# Mutating a nanobody against ribosomal protein eS24

A helical phenylalanine, its ring surrounded by the nanobody's aromatic side chains, was the most distinctive residue of this site. It belonged to the target, small ribosomal subunit protein eS24 from the TACK group of archaea.

Target sequence: MEEAIEVVSKVSRKSIPRREYEIKVKHAGRGIPSRAELRKMLIPNLRENPDTTVIVKILGETGLQESKVIVHAYDDRGVMELFEPGHVLRKNFQIEEKEGEEGDKG

Starting nanobody: QVQLVESGGGLVQPGGSLRLSCAASGFTVYDYNMYWVRQAPGKGPEWLSHMFGGSDETKYTDSVKGRFTISRDNAKNTLYLQMNSLKPDDTAVYYCVAENPDSPEDIYWGQGTQVTVSS

In silico complex, binder last:
């Protein structure tokens, strides 16, 4: 068993409509799992909707075989997109937004 | 000590425009997550727009995209909402909301300004 999951905390915010998780993931000497791997591993375990849940931060510590993962979960996608910065959304959903794309052929 | 004072509301015809202002004191508007929220009679609050602290990134809910523009003037420590193409459904009390990104339980609301869109 190379990965184990411990939910360290869950906080439901009163003013901003989201749930915030702090999760410890043990990866037994393997590298820090990718965001895609963590999404597949963690979100079903939390019983959250993958379309409205984002991995915000992945924090590893040198010398320890575990990482801290911060997750935000929402009930509505429009709300998630309002509150989360674009770079977090792109990292979680692989949304490619090319601002000012100026590709003209030749 | 944190204060948010909204102004610029009023009565306007459908298709009209208004600019709301939110004068802030006790913190620097550039550093905080700033939002506009409205509440119509008998409805829950609707979060409309977000200006991210420490950046110029903005977000809008679908109902106002293309019609409303959030902006801030850091020299005046003031947040704005430019509202164009107003509809009767935009009738509500509009609130300025400030959130400390380093302490998310520090969230502050202004007293609100009434916007009424009616022919």

All structures and outcomes here are a model's predictions, plausible but never measured.

In the starting design, the binder's Tyr35, Trp47, His50 and Phe52 enclosed that residue, target Phe83, while Glu57 and Lys59 met its neighbours. CDR3 faced a basic target loop running from Arg13 to Arg18. Each candidate was made from, and compared with, the best design so far, called the template. Mutations always refer to the binder.

## 1. Val29Ile, Asn100Asp, Ile107Asp

The candidate with Val29Ile in CDR1 and Asn100Asp and Ile107Asp in CDR3 ranked far higher and became the template. Position 29 had no lasting target contact before or after. Asp100 grazed target Arg13, and Asp107 kept the isoleucine's contact with target Ile16 but lost Ser15. Elsewhere, the binder's Tyr35 reached Ile16, and its Glu99 settled against Arg13, though close to the like-charged target Glu20. Extra negative charge plausibly suited the basic loop, but no single mutation could be credited.

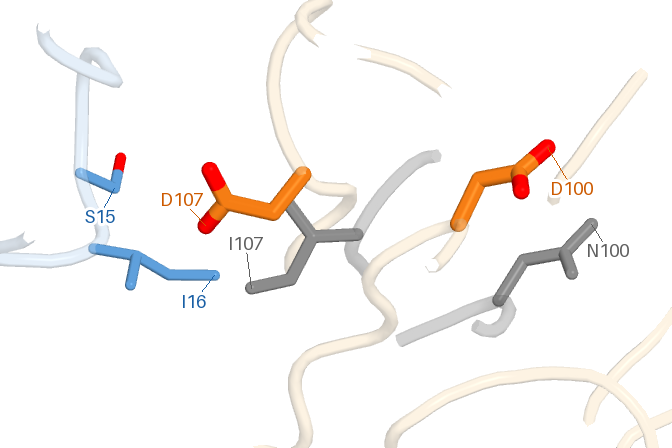
Ile107Asp and Asn100Asp are shown with target Ser15 and Ile16, with old side chains gray, new ones orange and target residues blue. In every panel, a dashed line is a polar contact in that particular model; the text follows the consensus of the predictions, so the two can differ.

## 2. Phe52Trp, Pro104Thr, Asp106Gly

Combining Phe52Trp in CDR2 with Pro104Thr and Asp106Gly in CDR3 had a strongly negative predicted effect. Phe52 had rested against target Phe83, Glu84 and Pro85, and Pro104 against Val11. Asp106 had met target Lys14 and hydrogen-bonded to the Ser15 backbone. The candidate could not be placed reliably on the target, so crowding by tryptophan and a floppier CDR3 were only possible explanations.

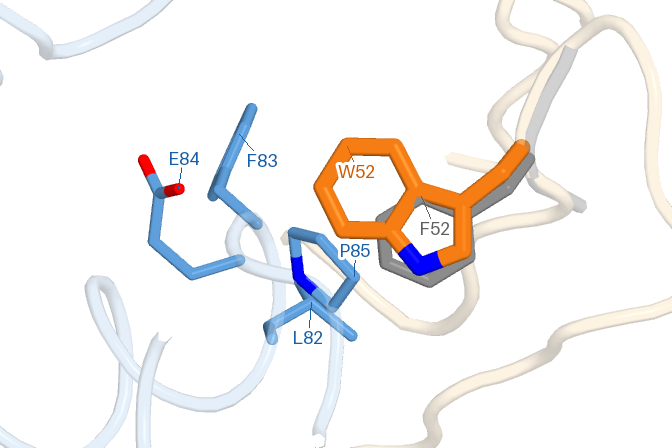
Phe52Trp is overlaid on the template's pose, beside target Leu82, Phe83, Glu84 and Pro85.

## 3. Glu57Ser, Ser103Phe, Pro104Leu

Glu57Ser in CDR2, with Ser103Phe and Pro104Leu in CDR3, was expected to reduce affinity sharply. In the template, Glu57 hydrogen-bonded to the target's Gly86 backbone, the Ser103 backbone bonded to target Arg13, and Pro104 touched Val11. No dependable binding mode emerged. Serine may have been too short to replace glutamate, or the bulkier residues may have reshaped CDR3.

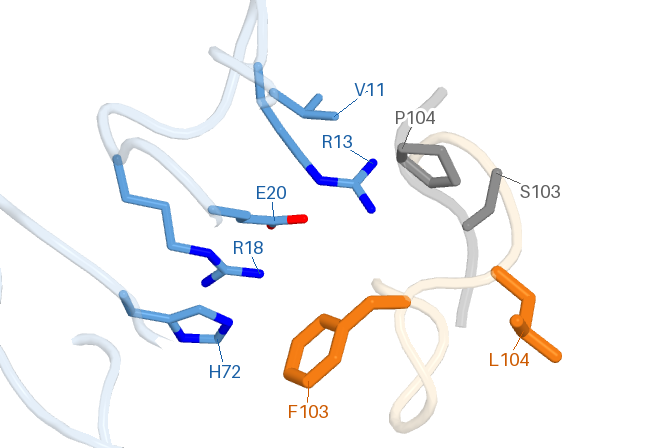
Ser103Phe and Pro104Leu appear with target Val11, Arg13, Arg18 and Glu20.

## 4. Lys59Val, Glu105Gln, Asp106Gln

With Lys59Val in CDR2 and Glu105Gln and Asp106Gln in CDR3, the candidate ranked far lower. Its position on the target was uncertain. Lys59 had lain along target Leu82 and hydrogen-bonded to the Glu81 backbone, a bond that valine's side chain cannot make. The glutamines also removed negative charge near target Arg13 and Lys14, and either loss could have mattered.

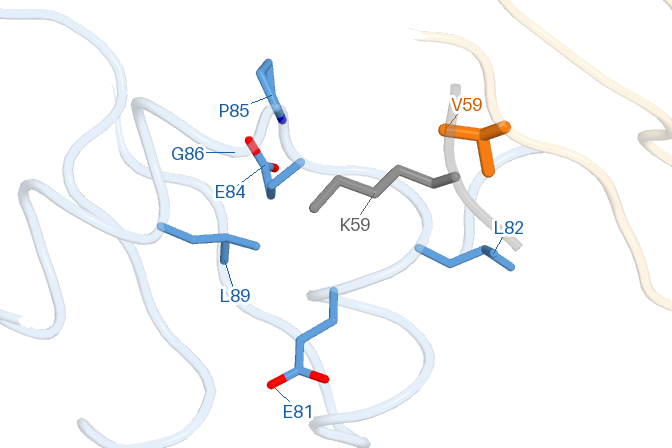
Lys59Val is drawn with target Glu81, Leu82, Glu84 and their neighbours.

## 5. Phe52Trp, Glu99Phe, Asp107Leu

The predicted effect of Phe52Trp with the CDR3 mutations Glu99Phe and Asp107Leu was strongly negative. Glu99 had formed salt bridges with target Arg13 and Arg18, and Asp107 had touched Ile16. The new contacts could not be resolved, but hydrophobic replacements probably left the arginines short of partners. Tryptophan at 52 again came with other mutations, so its own cost remained unknown.

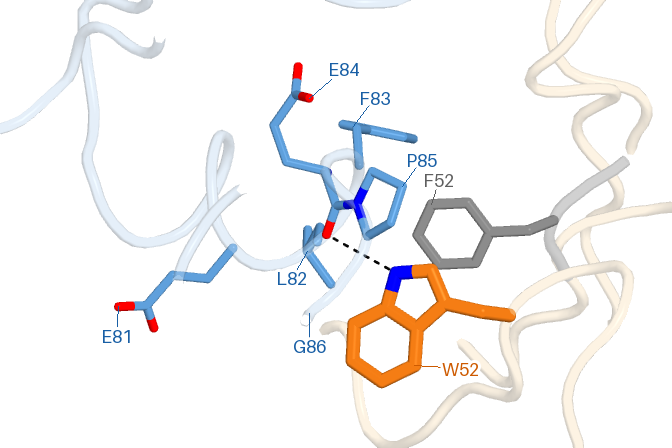
Phe52Trp is shown beside the target stretch from Glu81 to Gly86.

## 6. Tyr35Trp, Glu99Asp, Asp106Ile

A candidate carrying Tyr35Trp in CDR1, plus Glu99Asp and Asp106Ile, ranked much lower. Trp35 preserved the contacts with target Ile16 and Phe83. The shorter Asp99 still paired with target Arg13 but no longer reached Arg18 or Ile16, and Ile106 lost the aspartate's hold on Lys14 and Ser15. Although framework Trp47 gained a hydrogen bond to the Ser15 backbone, a looser fit of CDR3 seemed the likely problem.

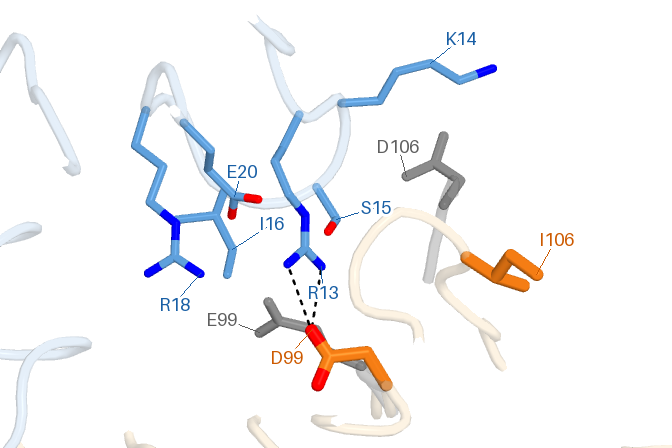
Glu99Asp and Asp106Ile appear with target Arg13, Lys14, Ser15, Ile16 and Arg18.

## 7. Asn33Asp

On its own, Asn33Asp in CDR1 was expected to enhance affinity, and it joined the three earlier mutations in the template. Neither residue made a persistent target contact. The backbone hydrogen bond to target Arg13, however, passed from the binder's Ser103 to Asp100. Longer-range attraction to the basic loop or a small rearrangement of CDR3 may have helped; the contacts alone did not explain the gain.

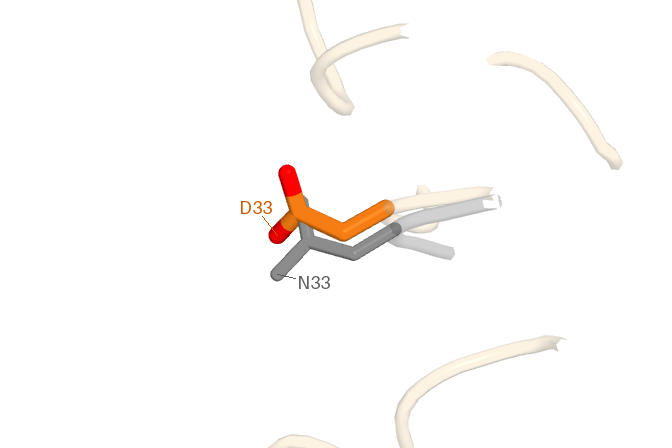
Asn33Asp is shown with no target residue near enough to draw.

## 8. Phe52Tyr, Lys59His, Ser103Arg

Together, Phe52Tyr, Lys59His and Ser103Arg ranked far below the new template. No reliable complex was predicted. Lys59 had bonded to the backbone of target Glu81 and Glu84, which histidine may have been too short to reach. Tyrosine added a hydroxyl to the ring beside target Phe83, and Arg103 risked repulsion from target Arg13.

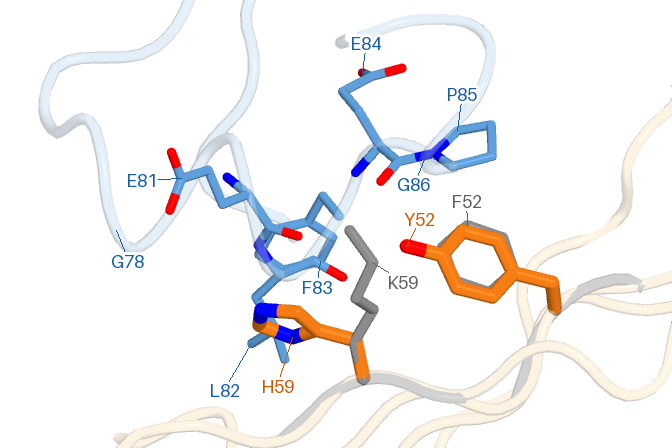
Lys59His and Phe52Tyr are overlaid on the template's pose, near target Glu81 through Gly86.

## 9. Asp107Tyr

The single CDR3 mutation Asp107Tyr had a large negative predicted effect. In the current template, Asp107 formed a salt bridge with target Arg13 as well as touching Ile16. With tyrosine, the model found no convincing placement. A bulky neutral ring cannot replace an ion pair, so this position probably needed the aspartate's charge, its compactness or both.

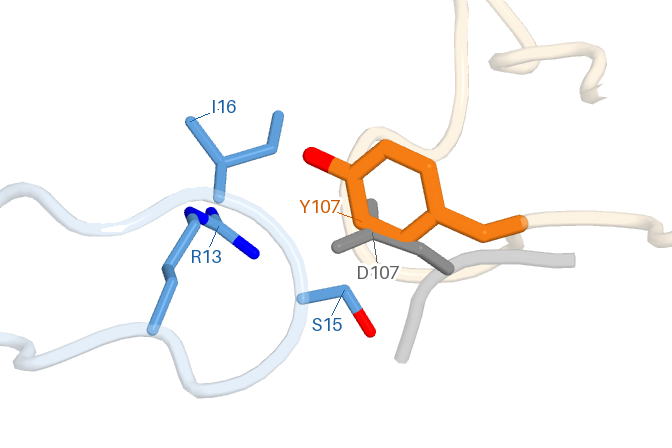
Asp107Tyr is drawn with target Arg13, Ser15 and Ile16.

## 10. Tyr35Gly, Glu99Asp, Ser103Lys

Tyr35Gly, Glu99Asp and Ser103Lys were jointly expected to reduce affinity greatly. The resulting interface was too uncertain to read, but each mutation had a plausible cost. Glycine removed the ring between target Ile16 and Phe83, aspartate shortened the reach toward target Arg18, and lysine brought positive charge near Arg13.

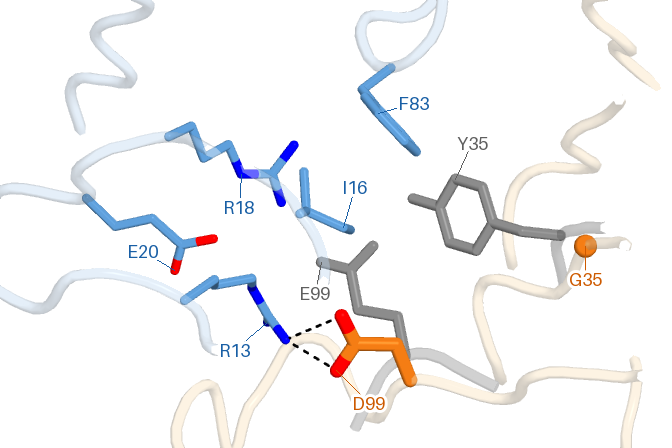
Glu99Asp and Tyr35Gly appear with target Arg13, Ile16, Arg18 and Phe83.

## 11. Tyr35Arg

With only Tyr35Arg in CDR1, the candidate ranked far lower. Tyrosine had linked the two halves of the site through target Ile16 and Phe83, whereas arginine yielded no well-defined complex. Its charge was probably unwelcome among those hydrophobic side chains, especially with target Arg18 nearby.

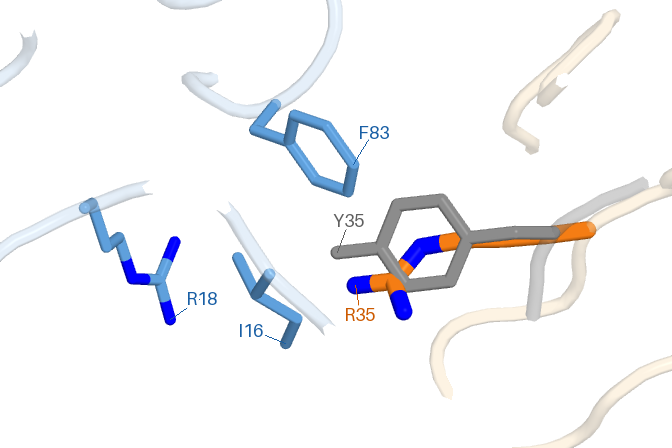
Tyr35Arg is shown with target Ile16, Arg18 and Phe83.

## 12. Lys59Pro, Glu105Arg, Asp107Glu

For Lys59Pro, Glu105Arg and Asp107Glu, the predicted effect was strongly negative. Pro59 still touched target Leu82 but lost the lysine's hydrogen bonds, and Arg105 only brushed target Val11 and Arg13. Glu107 kept the Arg13 salt bridge and added a bond to Ser15. The binder's Glu99 also paired with Arg13, yet both it and Tyr35 came away from Ile16. The new polar contacts apparently did not repay these losses.

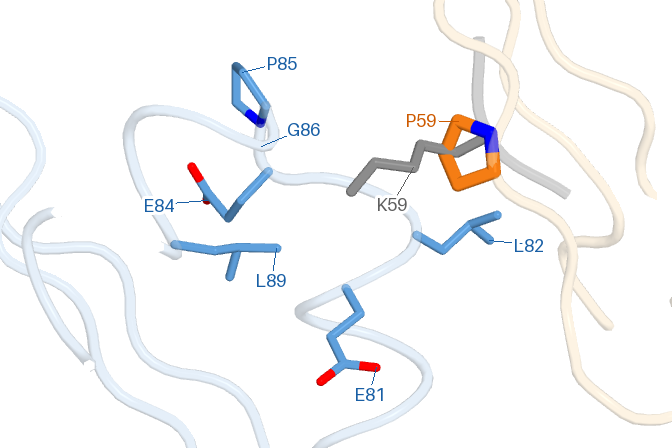
Lys59Pro is drawn with target Glu81, Leu82, Glu84 and nearby residues.

## 13. Lys59Asp

Reversing a CDR2 charge with Lys59Asp was expected to reduce affinity severely. The nanobody no longer had a clear position on the target. Lysine's amine had donated hydrogen bonds to the backbone of target Glu81 and Glu84. Aspartate is shorter, cannot donate those bonds and was probably repelled by this acidic stretch. That loss of a long, positive donor also fitted the valine, histidine and proline candidates.

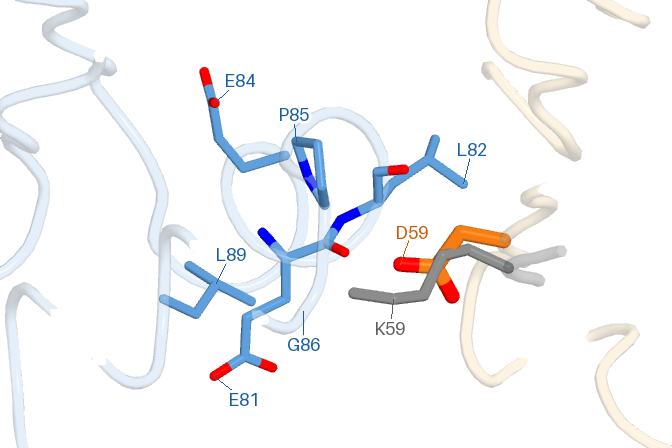
Lys59Asp appears with target Glu81, Leu82, Glu84 and Pro85.

## 14. Tyr35Phe, Pro104Ile, Asp107Glu

The combination of Tyr35Phe, Pro104Ile and Asp107Glu ranked much lower. Phe35 retained target Phe83 but lost Ile16, and Ile104 gave up the proline's close fit with Val11 and Arg13. Glu107 engaged target Ser15 instead of Arg13 and Ile16. Even the unchanged Lys59 lost its hydrogen bonds, suggesting that modest chemical changes could be felt across the interface.

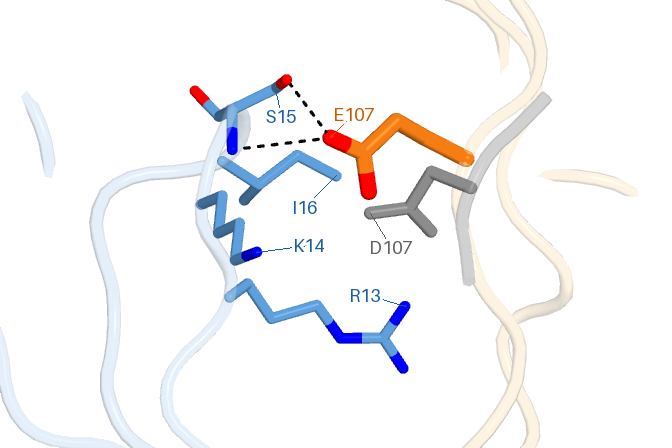
Asp107Glu is shown beside target Arg13, Lys14, Ser15 and Ile16.

## 15. His50Ala

His50Ala in CDR2 left the ranking essentially unchanged and was not carried forward. Histidine had touched target Phe83 and hydrogen-bonded to the Leu82 backbone, while alanine merely grazed Leu82. The contacts did not explain this tolerance, though the binder's other aromatic residues may have covered Phe83 well enough.

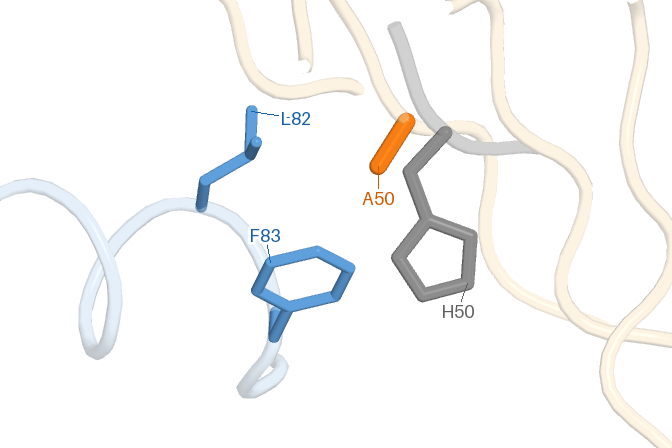
His50Ala is drawn with target Leu82 and Phe83.

## 16. Glu57Asp, Pro104Ile, Glu105Trp

The candidate with Glu57Asp, Pro104Ile and Glu105Trp ranked lower. Asp57 kept the charge but no longer reached target Pro85 or Gly86. Ile104 lost target Arg13 and only skimmed Val11, while Trp105 found no stable partner. The binder's Phe52 also parted from Phe83, so the cost was probably spread over both halves of the site.

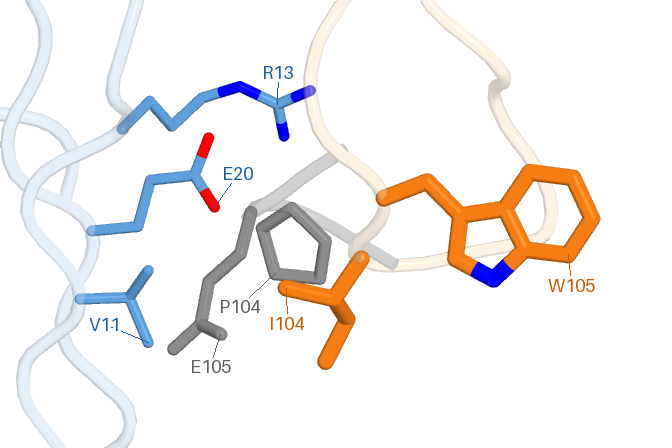
Pro104Ile and Glu105Trp appear with target Val11, Arg13 and Glu20.

## 17. Glu57Leu

By itself, Glu57Leu in CDR2 had a strongly negative predicted effect. Glutamate had lain against target Pro85 and accepted a hydrogen bond from the Gly86 backbone. Leucine's side chain cannot accept one, and no trustworthy complex resulted. Taken with the serine and aspartate candidates, this suggested a need for both length and a polar tip.

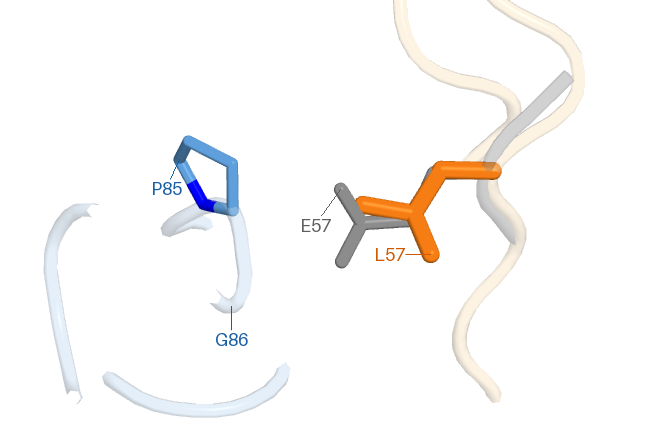
Glu57Leu is overlaid on the template's pose, beside target Pro85 and Gly86.

## 18. Glu99Gln, Glu105Phe, Asp107Tyr

The CDR3 mutations Glu99Gln, Glu105Phe and Asp107Tyr were expected to reduce affinity greatly. The nanobody shifted on the target, with Phe105 lying against target Arg13 and Glu20, and Tyr107 hydrogen-bonding to Arg18. Gln99 only brushed Arg18, and the salt bridges from positions 99 and 107 vanished. The binder's Tyr35 also lost Ile16, and its Glu57 stopped resting on Pro85. Aromatic contacts seemed a poor exchange for charge pairing.

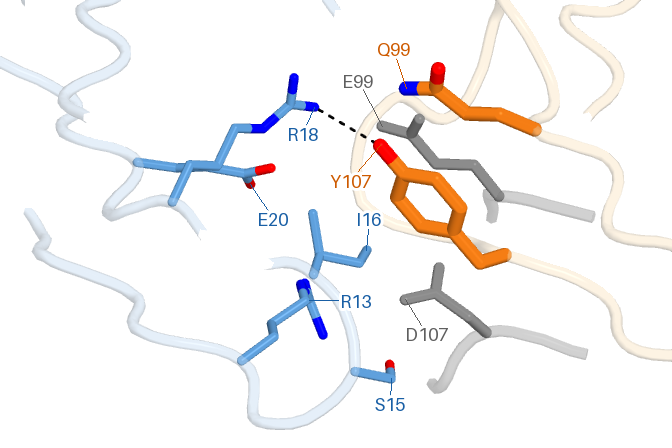
Asp107Tyr and Glu99Gln are shown with target Arg13, Ser15, Ile16, Arg18 and Glu20.

## The final design

Candidate 7 was the best overall. It carried Val29Ile, Asn33Asp, Asn100Asp and Ile107Asp, ranked far higher than the start and had a confidently predicted interface.

Final nanobody: QVQLVESGGGLVQPGGSLRLSCAASGFTIYDYDMYWVRQAPGKGPEWLSHMFGGSDETKYTDSVKGRFTISRDNAKNTLYLQMNSLKPDDTAVYYCVAEDPDSPEDDYWGQGTQVTVSS

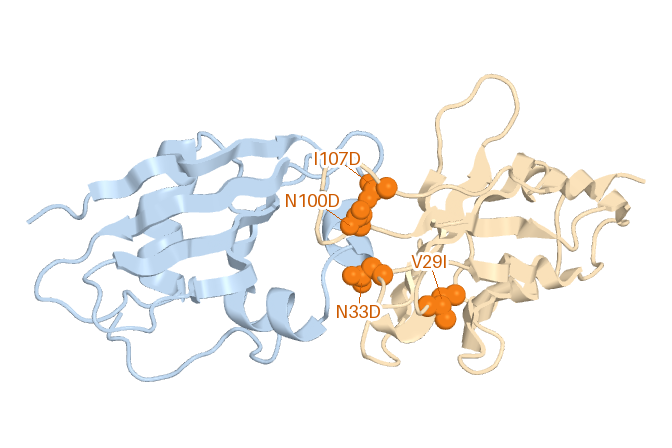
The whole final complex is shown with the target pale blue, the binder pale orange and the mutated side chains as orange spheres.

## What this target wants from a binder

The predictions favored aromatic side chains around target Phe83, supplied by the binder's Tyr35, Trp47 and Phe52, with Tyr35 and Trp47 also covering Ile16. Of these, only Tyr35 was mutated alone, and Trp47 was never varied. The neighbouring His50 could shrink to alanine with little effect.

Beside this cluster, they favored long polar side chains that reached the target's backbone: a donor, Lys59, for Glu81 and Glu84, and an acceptor, Glu57, for Gly86.

At the basic loop, they favored an acidic binder, with Glu99 pairing with target Arg18 and Asp107 with Arg13. The backbones of Asp100 and Pro104 also held Arg13, and Asp33 helped without steady contact.

The predictions argued against arginine at 35, aspartate at 59, leucine at 57 and tyrosine at 107. Less directly, combined mutations warned against shortening Glu57 or Glu99, replacing Pro104, or making CDR3 more positive or hydrophobic. Negative charge was favored toward the target's arginines, and positive charge toward Glu81 and Glu84.